# Side-chain replacements in a minibinder against a Microviridae nonstructural protein

The binder covers a surface of a nonstructural protein from Microviridae sp. that runs from a helix bearing both hydrophobic and acidic side chains onto neighboring strands and loops.

Target sequence: MRGEHSGKAWRTSKSAPSEIKAITKELMMEKPVVVLFDNVANTYKDPFYPPTKGVALREFQDAVNNPQNGQLFNHPSDFDLFVIGSWDEQTGKLTVFDVPEKLANCASLKMEKVTNEFS

Starting binder, 92 residues: DNLEILKQKIKRLKRLLARARRLLKDLRYELAHAGPKDRAKIIKEIRATKILIKIAKSKLKQYQRQYRYEKRQERARRHGHHHHHHAHHALQ

The two are predicted to dock like this:
């Protein structure tokens, strides 16, 4: 505790919004590379690059509950979401993980709350 | 080399997390001294900063898990009986 004095080194209120923006920009420059895997067809759909894993989960929660999405709607347990790497917008570097990290089986998005409090 | 790349990502995320935590601390301080007109703005900034901390922690944990996994795999290749083929060095 720095003596709780007002007027400390960066108490200027005008700097807080810019610092939030700066931190946000740096965090969002690296995106998870997310894929949907069809366990019946044994195939991956094209990867996509959401700003965070939680955004991917929320988007697929919406997709799983949309009848227009055929197989995903009717057979969500056949599909898994994985993070397979990261995409760095600043450098153009794609980092591929040796082992994909499973985010969810899509059946869990149909009836259950998704962990979308990432943030 | 994935290990070095992951190490750099972890270091950067630790720095960003520290920045966000310092900002949160200072915003709470400003809230304690804020007039009525400024309180809502500062509360919004606190909420946004908490979201950033959560995102940074999530990304950091993921990269740390990947780093540990890949480090174990590298050790297994070095202590196992790698040998085999000259061409497999292209894995990294």
């Amino acid at each position: 505790m720095r003596g709780e004095h007002s007027g400390k080194a960066w108490r200027t209120s005008k700097s807080a919004p810019s610092e939030i923006k700066a931190i946000t920009k740096e965090l969002m420059m690296e995106k998870p590379v997310v894929v949907l895997f069809d366990n019946v067809a044994n195939t991956y759909k094209d990867p996509f690059y959401p700003p965070t894993k939680g955004v991917a989960l929320r988007e697929f929660q919406d997709a799983v509950n949309n009848p227009q999405n055929g197989q995903l709607f009717n057979h969500p347990s056949d599909f898994d979401l994985f993070v397979i790497g990261s995409w760095d917008e600043q450098t153009g570097k794609l980092t591929v993980f040796d082992v994909p990290e499973k985010l969810a089986n899509c059946a869990s998005l149909k009836m259950e709350k998704v962990t979308n409090e990432f943030s | 080399d994935n290990l070095e790349i992951l190490k750099q990502k972890i270091k950067r995320l630790k720095r960003l997390l520290a920045r966000a935590r310092r900002l949160l601390k200072d915003l709470r301080y400003e809230l304690a001294h804020a007039g009525p007109k400024d309180r809502a703005k500062i509360i919004k900034e606190i909420r946004a900063t908490k979201i950033l901390i959560k995102i940074a922690k999530s990304k950091l944990k993921q990269y740390q898990r990947q780093y540990r996994y890949e480090k174990r795999q590298e050790r297994a290749r070095r202590h196992g009986h790698h040998h085999h083929h000259h061409a497999h060095h292209a894995l990294q």

Two binder helices form the interface. The first reaches target E19, E26 and E30, while the second lies along target I20, T24 and L27 and continues to F97 and E101. All structures and outcomes here are computed, and none has been confirmed by experiment. Each trial makes one replacement in the baseline, the best design so far, and is carried forward only if it improves on it.

## Trial 1: A87I

Binder A87, in a loop, has no steady target contact. Isoleucine here has no appreciable effect on predicted binding. It finds no partner either, so its added bulk probably goes unused, although binder D26 now touches target T12.

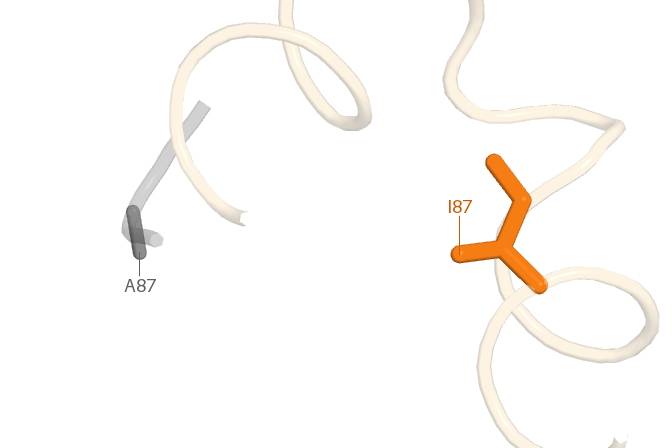
A87I, with the old binder laid onto the new pose, the old side chain gray and the new one orange; no target residue (blue in these close-ups) is near enough to draw. Here and below, any dashes link polar atoms that lie close in one sampled model; the text counts only contacts that most of the models share.

## Trial 2: K41Q

Binder K41, in the second helix, only grazes target S13. Glutamine leaves the modelled binder about as sticky as before. It makes no steady contact, and new salt bridges from binder E30 and E45 to target R11 bring no evident gain.

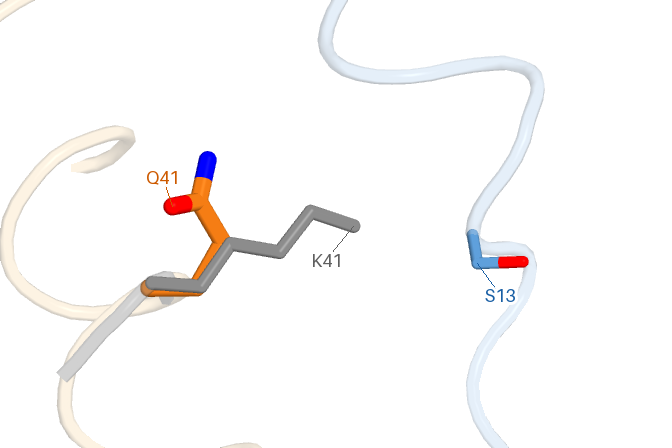
K41Q beside target S13.

## Trial 3: D26N

Binder D26, in the first helix, lacks a steady partner in the baseline. The asparagine variant is predicted to bind equally well. It also stays free of the target, suggesting that the charge here matters little.

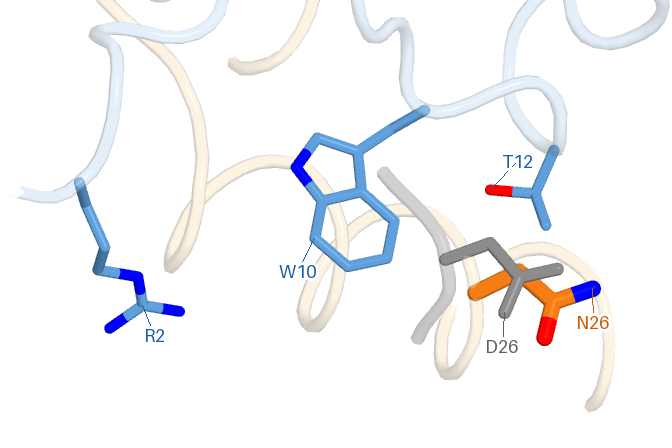
D26N with target R2, W10 and T12.

## Trial 4: R12K

Binder R12, in the first helix, forms salt bridges with target E26 and E30 and a hydrogen bond to the E26 backbone. Lysine has little effect on computed affinity. It trades those contacts for a hydrogen bond to target Q90; keeping a positive, hydrogen-bonding group near this acidic surface may suffice.

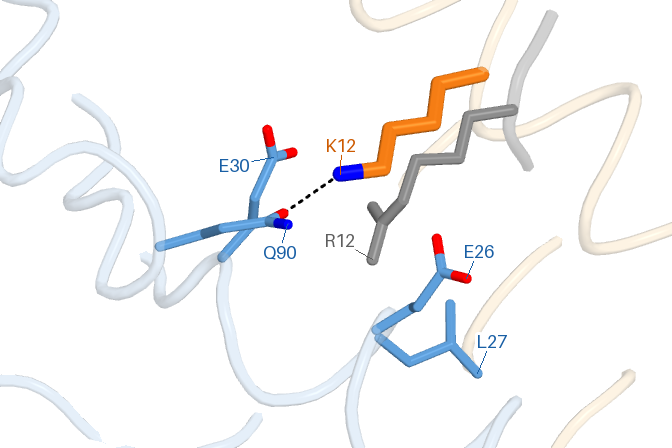
R12K with target E26, L27, E30 and Q90.

## Trial 5: R19M

Binder R19, in the first helix, pairs with target E19 and rests against I23. Methionine makes the binder neither more nor less sticky in the prediction. It keeps the I23 contact without the salt bridge, which therefore seems dispensable.

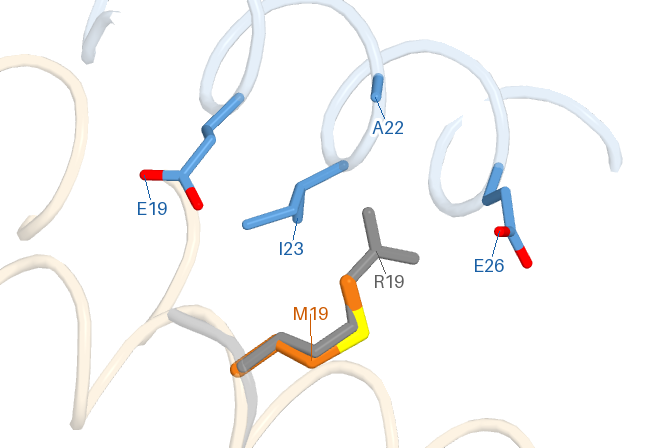
R19M with target E19, A22, I23 and E26.

## Trial 6: Q62G

Binder Q62, in the second helix, lies against target F97 and E101 and hydrogen-bonds to the latter. The glycine variant is expected to match the baseline. Its contacts vanish with the side chain, while binder Y63 settles against target E30. Glutamine apparently contributes little on balance.

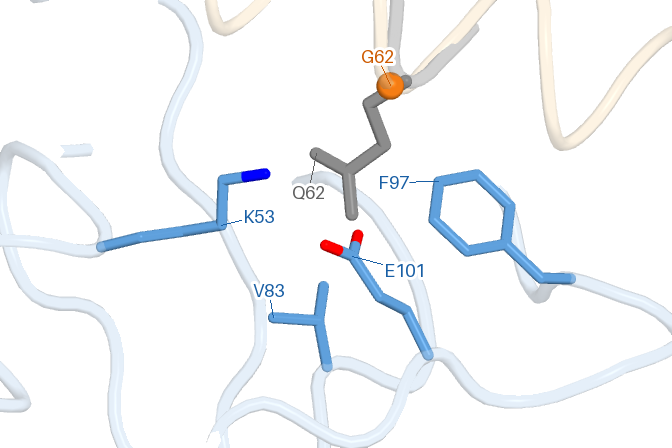
Q62G with target K53, V83, F97 and E101.

## Trial 7: L23R

Binder L23, in the first helix, touches target A16, E19 and I20. Arginine leaves predicted binding essentially unchanged. It retains only A16, and binder A48 and L52 lose target I20 and L27, respectively. New packing between binder I5 and target K93 may compensate.

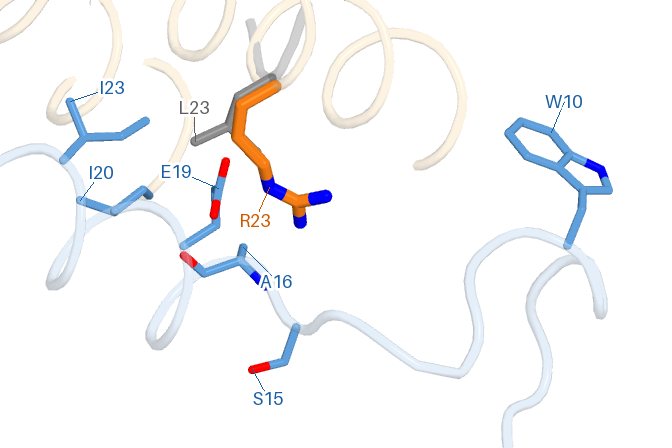
L23R with target A16, E19, I20 and neighbors.

## Trial 8: L16M

Binder L16, in the first helix, sits against target E26 and L27. With methionine, modelled stickiness holds steady. The flexible side chain touches target I23 and E26, plausibly exchanging one hydrophobic contact for a comparable one.

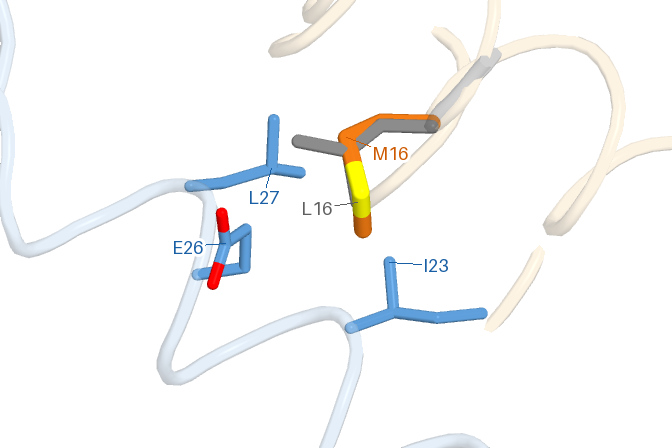
L16M with target I23, E26 and L27.

## Trial 9: Q62M

Binder Q62, which contacts target F97 and E101, now becomes methionine. This variant is predicted to bind better and becomes the baseline. M62 gives up the hydrogen bond and packs against target V83 and F97. Elsewhere, binder K59 gains a hydrogen bond to the target P51 backbone, and binder Y69 leaves target V99.

Because glycine changes little, shedding glutamine is unlikely to explain the gain. More probably, methionine covers a nonpolar patch that glutamine suits poorly and glycine cannot reach.

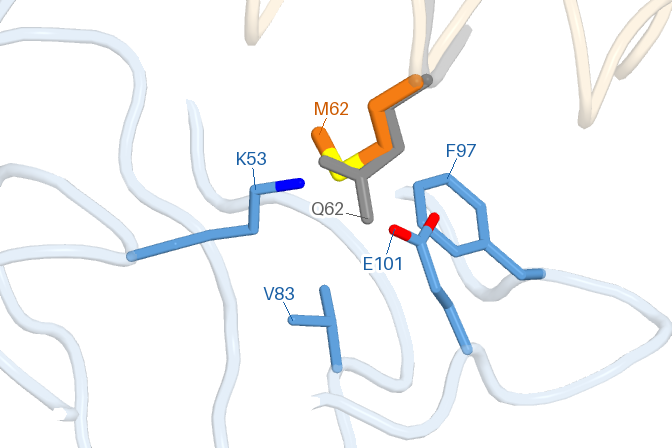
Q62M with target K53, V83, F97 and E101.

## Trial 10: K9L

Binder K9, in the first helix, touches target E30 and T95 and forms a salt bridge with E30. Leucine has a favorable effect on predicted binding and joins M62 in the baseline.

L9 still lies against target E30, and its neighbors rearrange. Binder R12 leaves target E26 and gains a salt bridge with D88 and a hydrogen bond to Q90. Binder N2 hydrogen-bonds to target T95, while binder Y63 loses its bond to target E30. Removing a nearby positive charge may free R12 to take a better position.

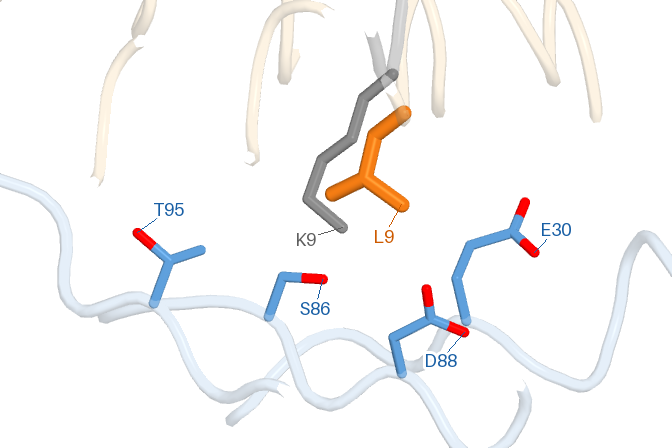
K9L with target E30, S86, D88 and T95.

## Trial 11: R12F

Binder R12 now bridges target E30 and D88 and hydrogen-bonds to Q90. Phenylalanine makes the binder far less sticky in the prediction and is discarded. The ring touches only target E26. Binder N2 and I5 also lose target T95, and binder K59 loses its packing against target T52.

Lysine, tolerated in the earlier baseline, can carry charge and donate hydrogen bonds. Phenylalanine can do neither, which likely leaves this polar patch unsatisfied.

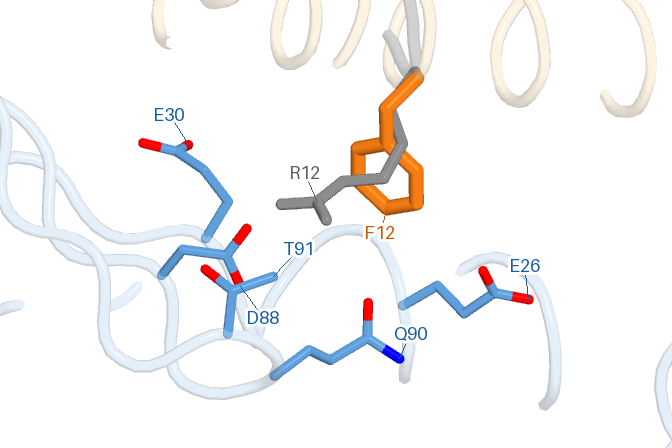
R12F with target E26, E30, D88, Q90 and T91.

## Trial 12: L16I

Binder L16 contacts target I23, E26 and L27 in this baseline. The isoleucine variant is computed to be as good a binder. It keeps E26 and L27, while binder A20 picks up target I23. As with methionine, a similarly sized hydrophobic group seems adequate.

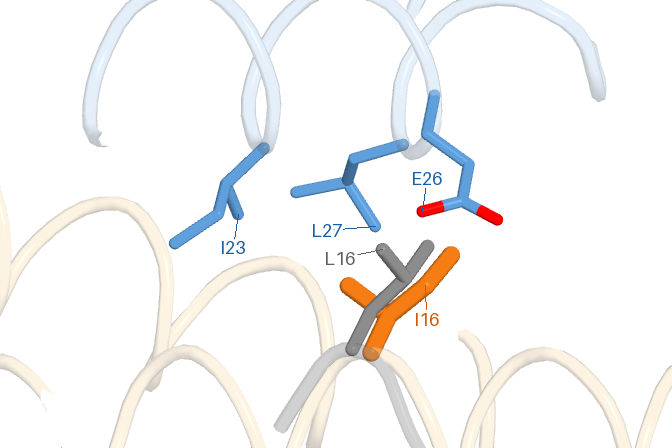
L16I with target I23, E26 and L27.

## Trial 13: I42V

Binder I42, in the second helix, makes no lasting target contact. Valine has no clear effect on expected affinity. It too stays off the target. Binder R12 loses its salt bridge to target E30, a distant change with no obvious local cause.

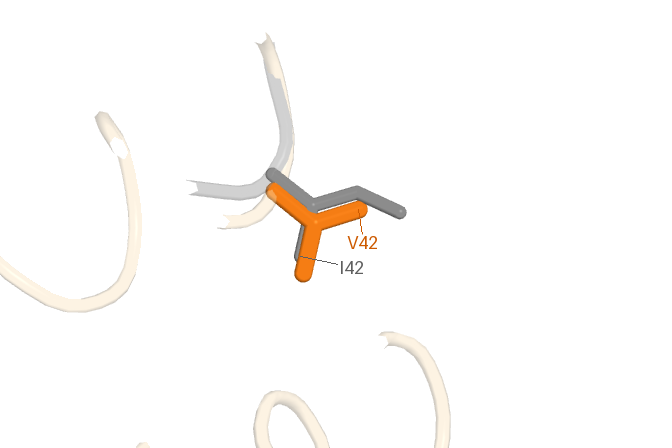
I42V, with no target residue near enough to draw.

## Trial 14: Y69I

Binder Y69, late in the second helix, no longer has a steady partner. Isoleucine leaves predicted stickiness about level. It reaches target V99, but binder R65 loses its salt bridge to target E101, and the two changes may cancel.

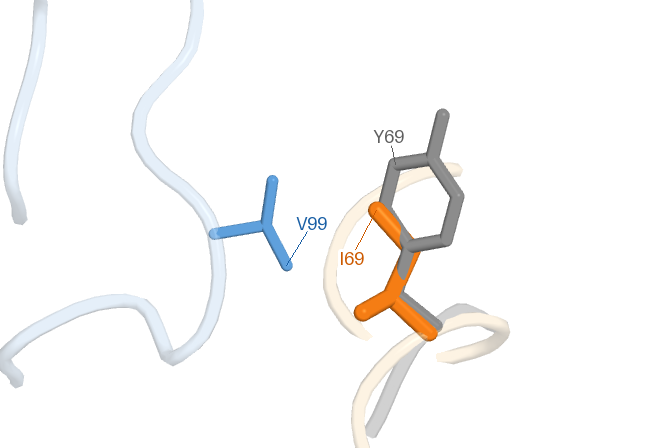
Y69I beside target V99.

## Trial 15: D26P

Binder D26 now rests against target A9. The proline variant is modelled to bind about as well as the baseline. That contact disappears, as does binder A48's with target I20. Proline often distorts helices, but, as with asparagine, the interface seems to depend little on this position.

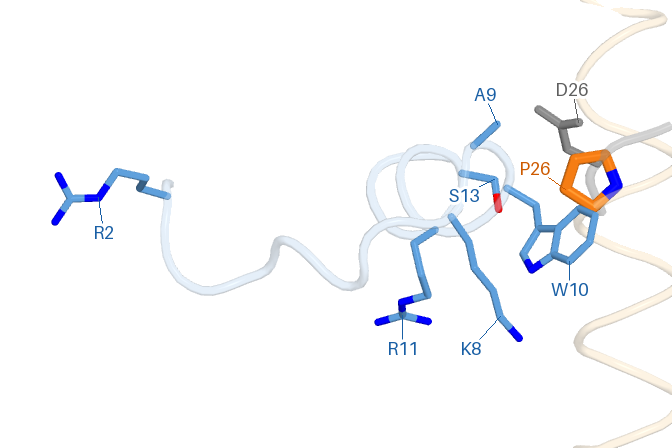
D26P with target A9, W10, R11 and neighbors.

## Trial 16: A48Y

Binder A48, in the second helix, touches target I20. Tyrosine makes little difference to computed binding. It packs against I20 and hydrogen-bonds to target T24, but binder L52 loses I20, so the ring may largely take over existing packing.

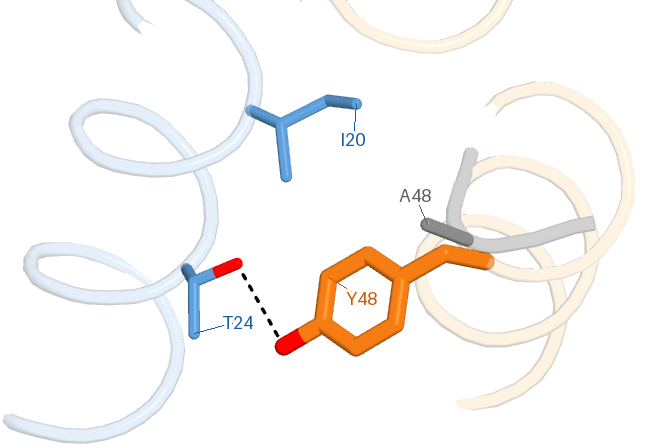
A48Y with target I20 and T24.

## Trial 17: E45K

Binder E45, in the second helix, lies against target P17 and I20. Lysine renders the binder no more or less sticky in the model. It keeps both contacts, adds target S13 and A16, and hydrogen-bonds to the S13 backbone. These partners are uncharged, which may explain why either charge serves.

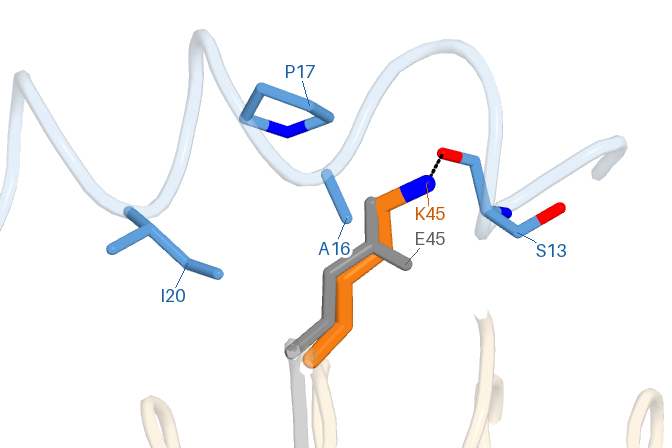
E45K with target S13, A16, P17 and I20.

## Trial 18: Q73E

Binder Q73, late in the second helix, brushes target D98. The glutamate variant is predicted to be on a par with the baseline. It has no steady contact and is probably too peripheral for repulsion from D98 to matter.

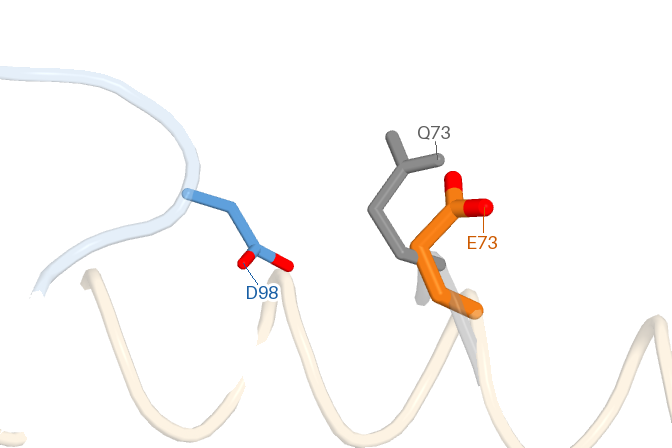
Q73E beside target D98.

## Trial 19: R15Y

Binder R15, in the first helix, forms a salt bridge with target E26. Tyrosine has a negligible effect on predicted affinity. It finds no steady partner; binder R12 loses its salt bridge to target E30, while binder Y63 gains a hydrogen bond there. The R15 pairing appears expendable.

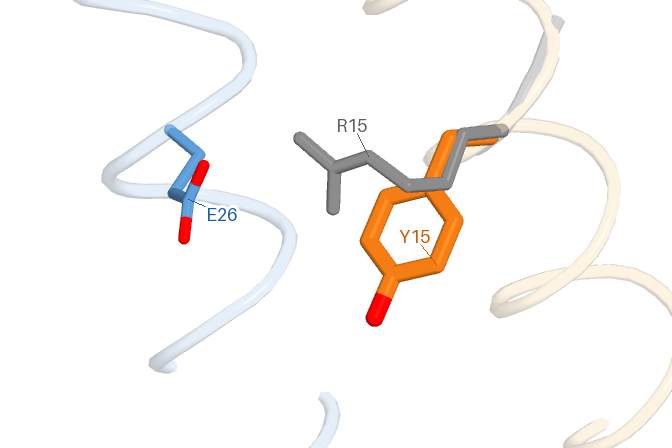
R15Y beside target E26.

## The resulting design

The best design carries Q62M and K9L. It is predicted to bind far better than the starting binder, with a confidently modelled interface.

Final sequence: DNLEILKQLIKRLKRLLARARRLLKDLRYELAHAGPKDRAKIIKEIRATKILIKIAKSKLKMYQRQYRYEKRQERARRHGHHHHHHAHHALQ

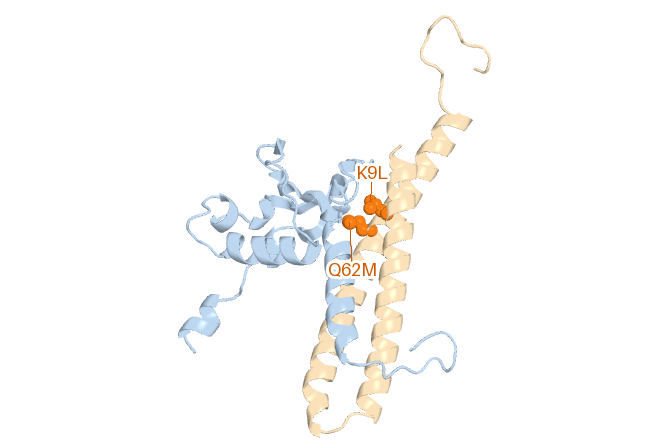
The final complex, with the target pale blue, the binder pale orange and the side chains that differ from the start as orange spheres.

## What this target wants

The predictions favor methionine at binder position 62, against target V83 and F97, and leucine over lysine at position 9. At position 12 they favor a positive, hydrogen-bonding side chain, with arginine engaging target E30, D88 and Q90. Phenylalanine there is the replacement to avoid.

Leucine, isoleucine or methionine serves at binder position 16, on the target helix. Binder L52, I55 and A56 cover that helix's hydrophobic face, K59 hydrogen-bonds to the target backbone, and Y63 and Q66 lie against target F97. These residues go unreplaced, so their importance is inferred from contacts alone.

Extra contacts at binder positions 45 and 48 bring no predicted gain, and the salt bridges from positions 15 and 19 can each be spared. The predictions reward a suitable side chain at a few particular sites more than simply adding contacts.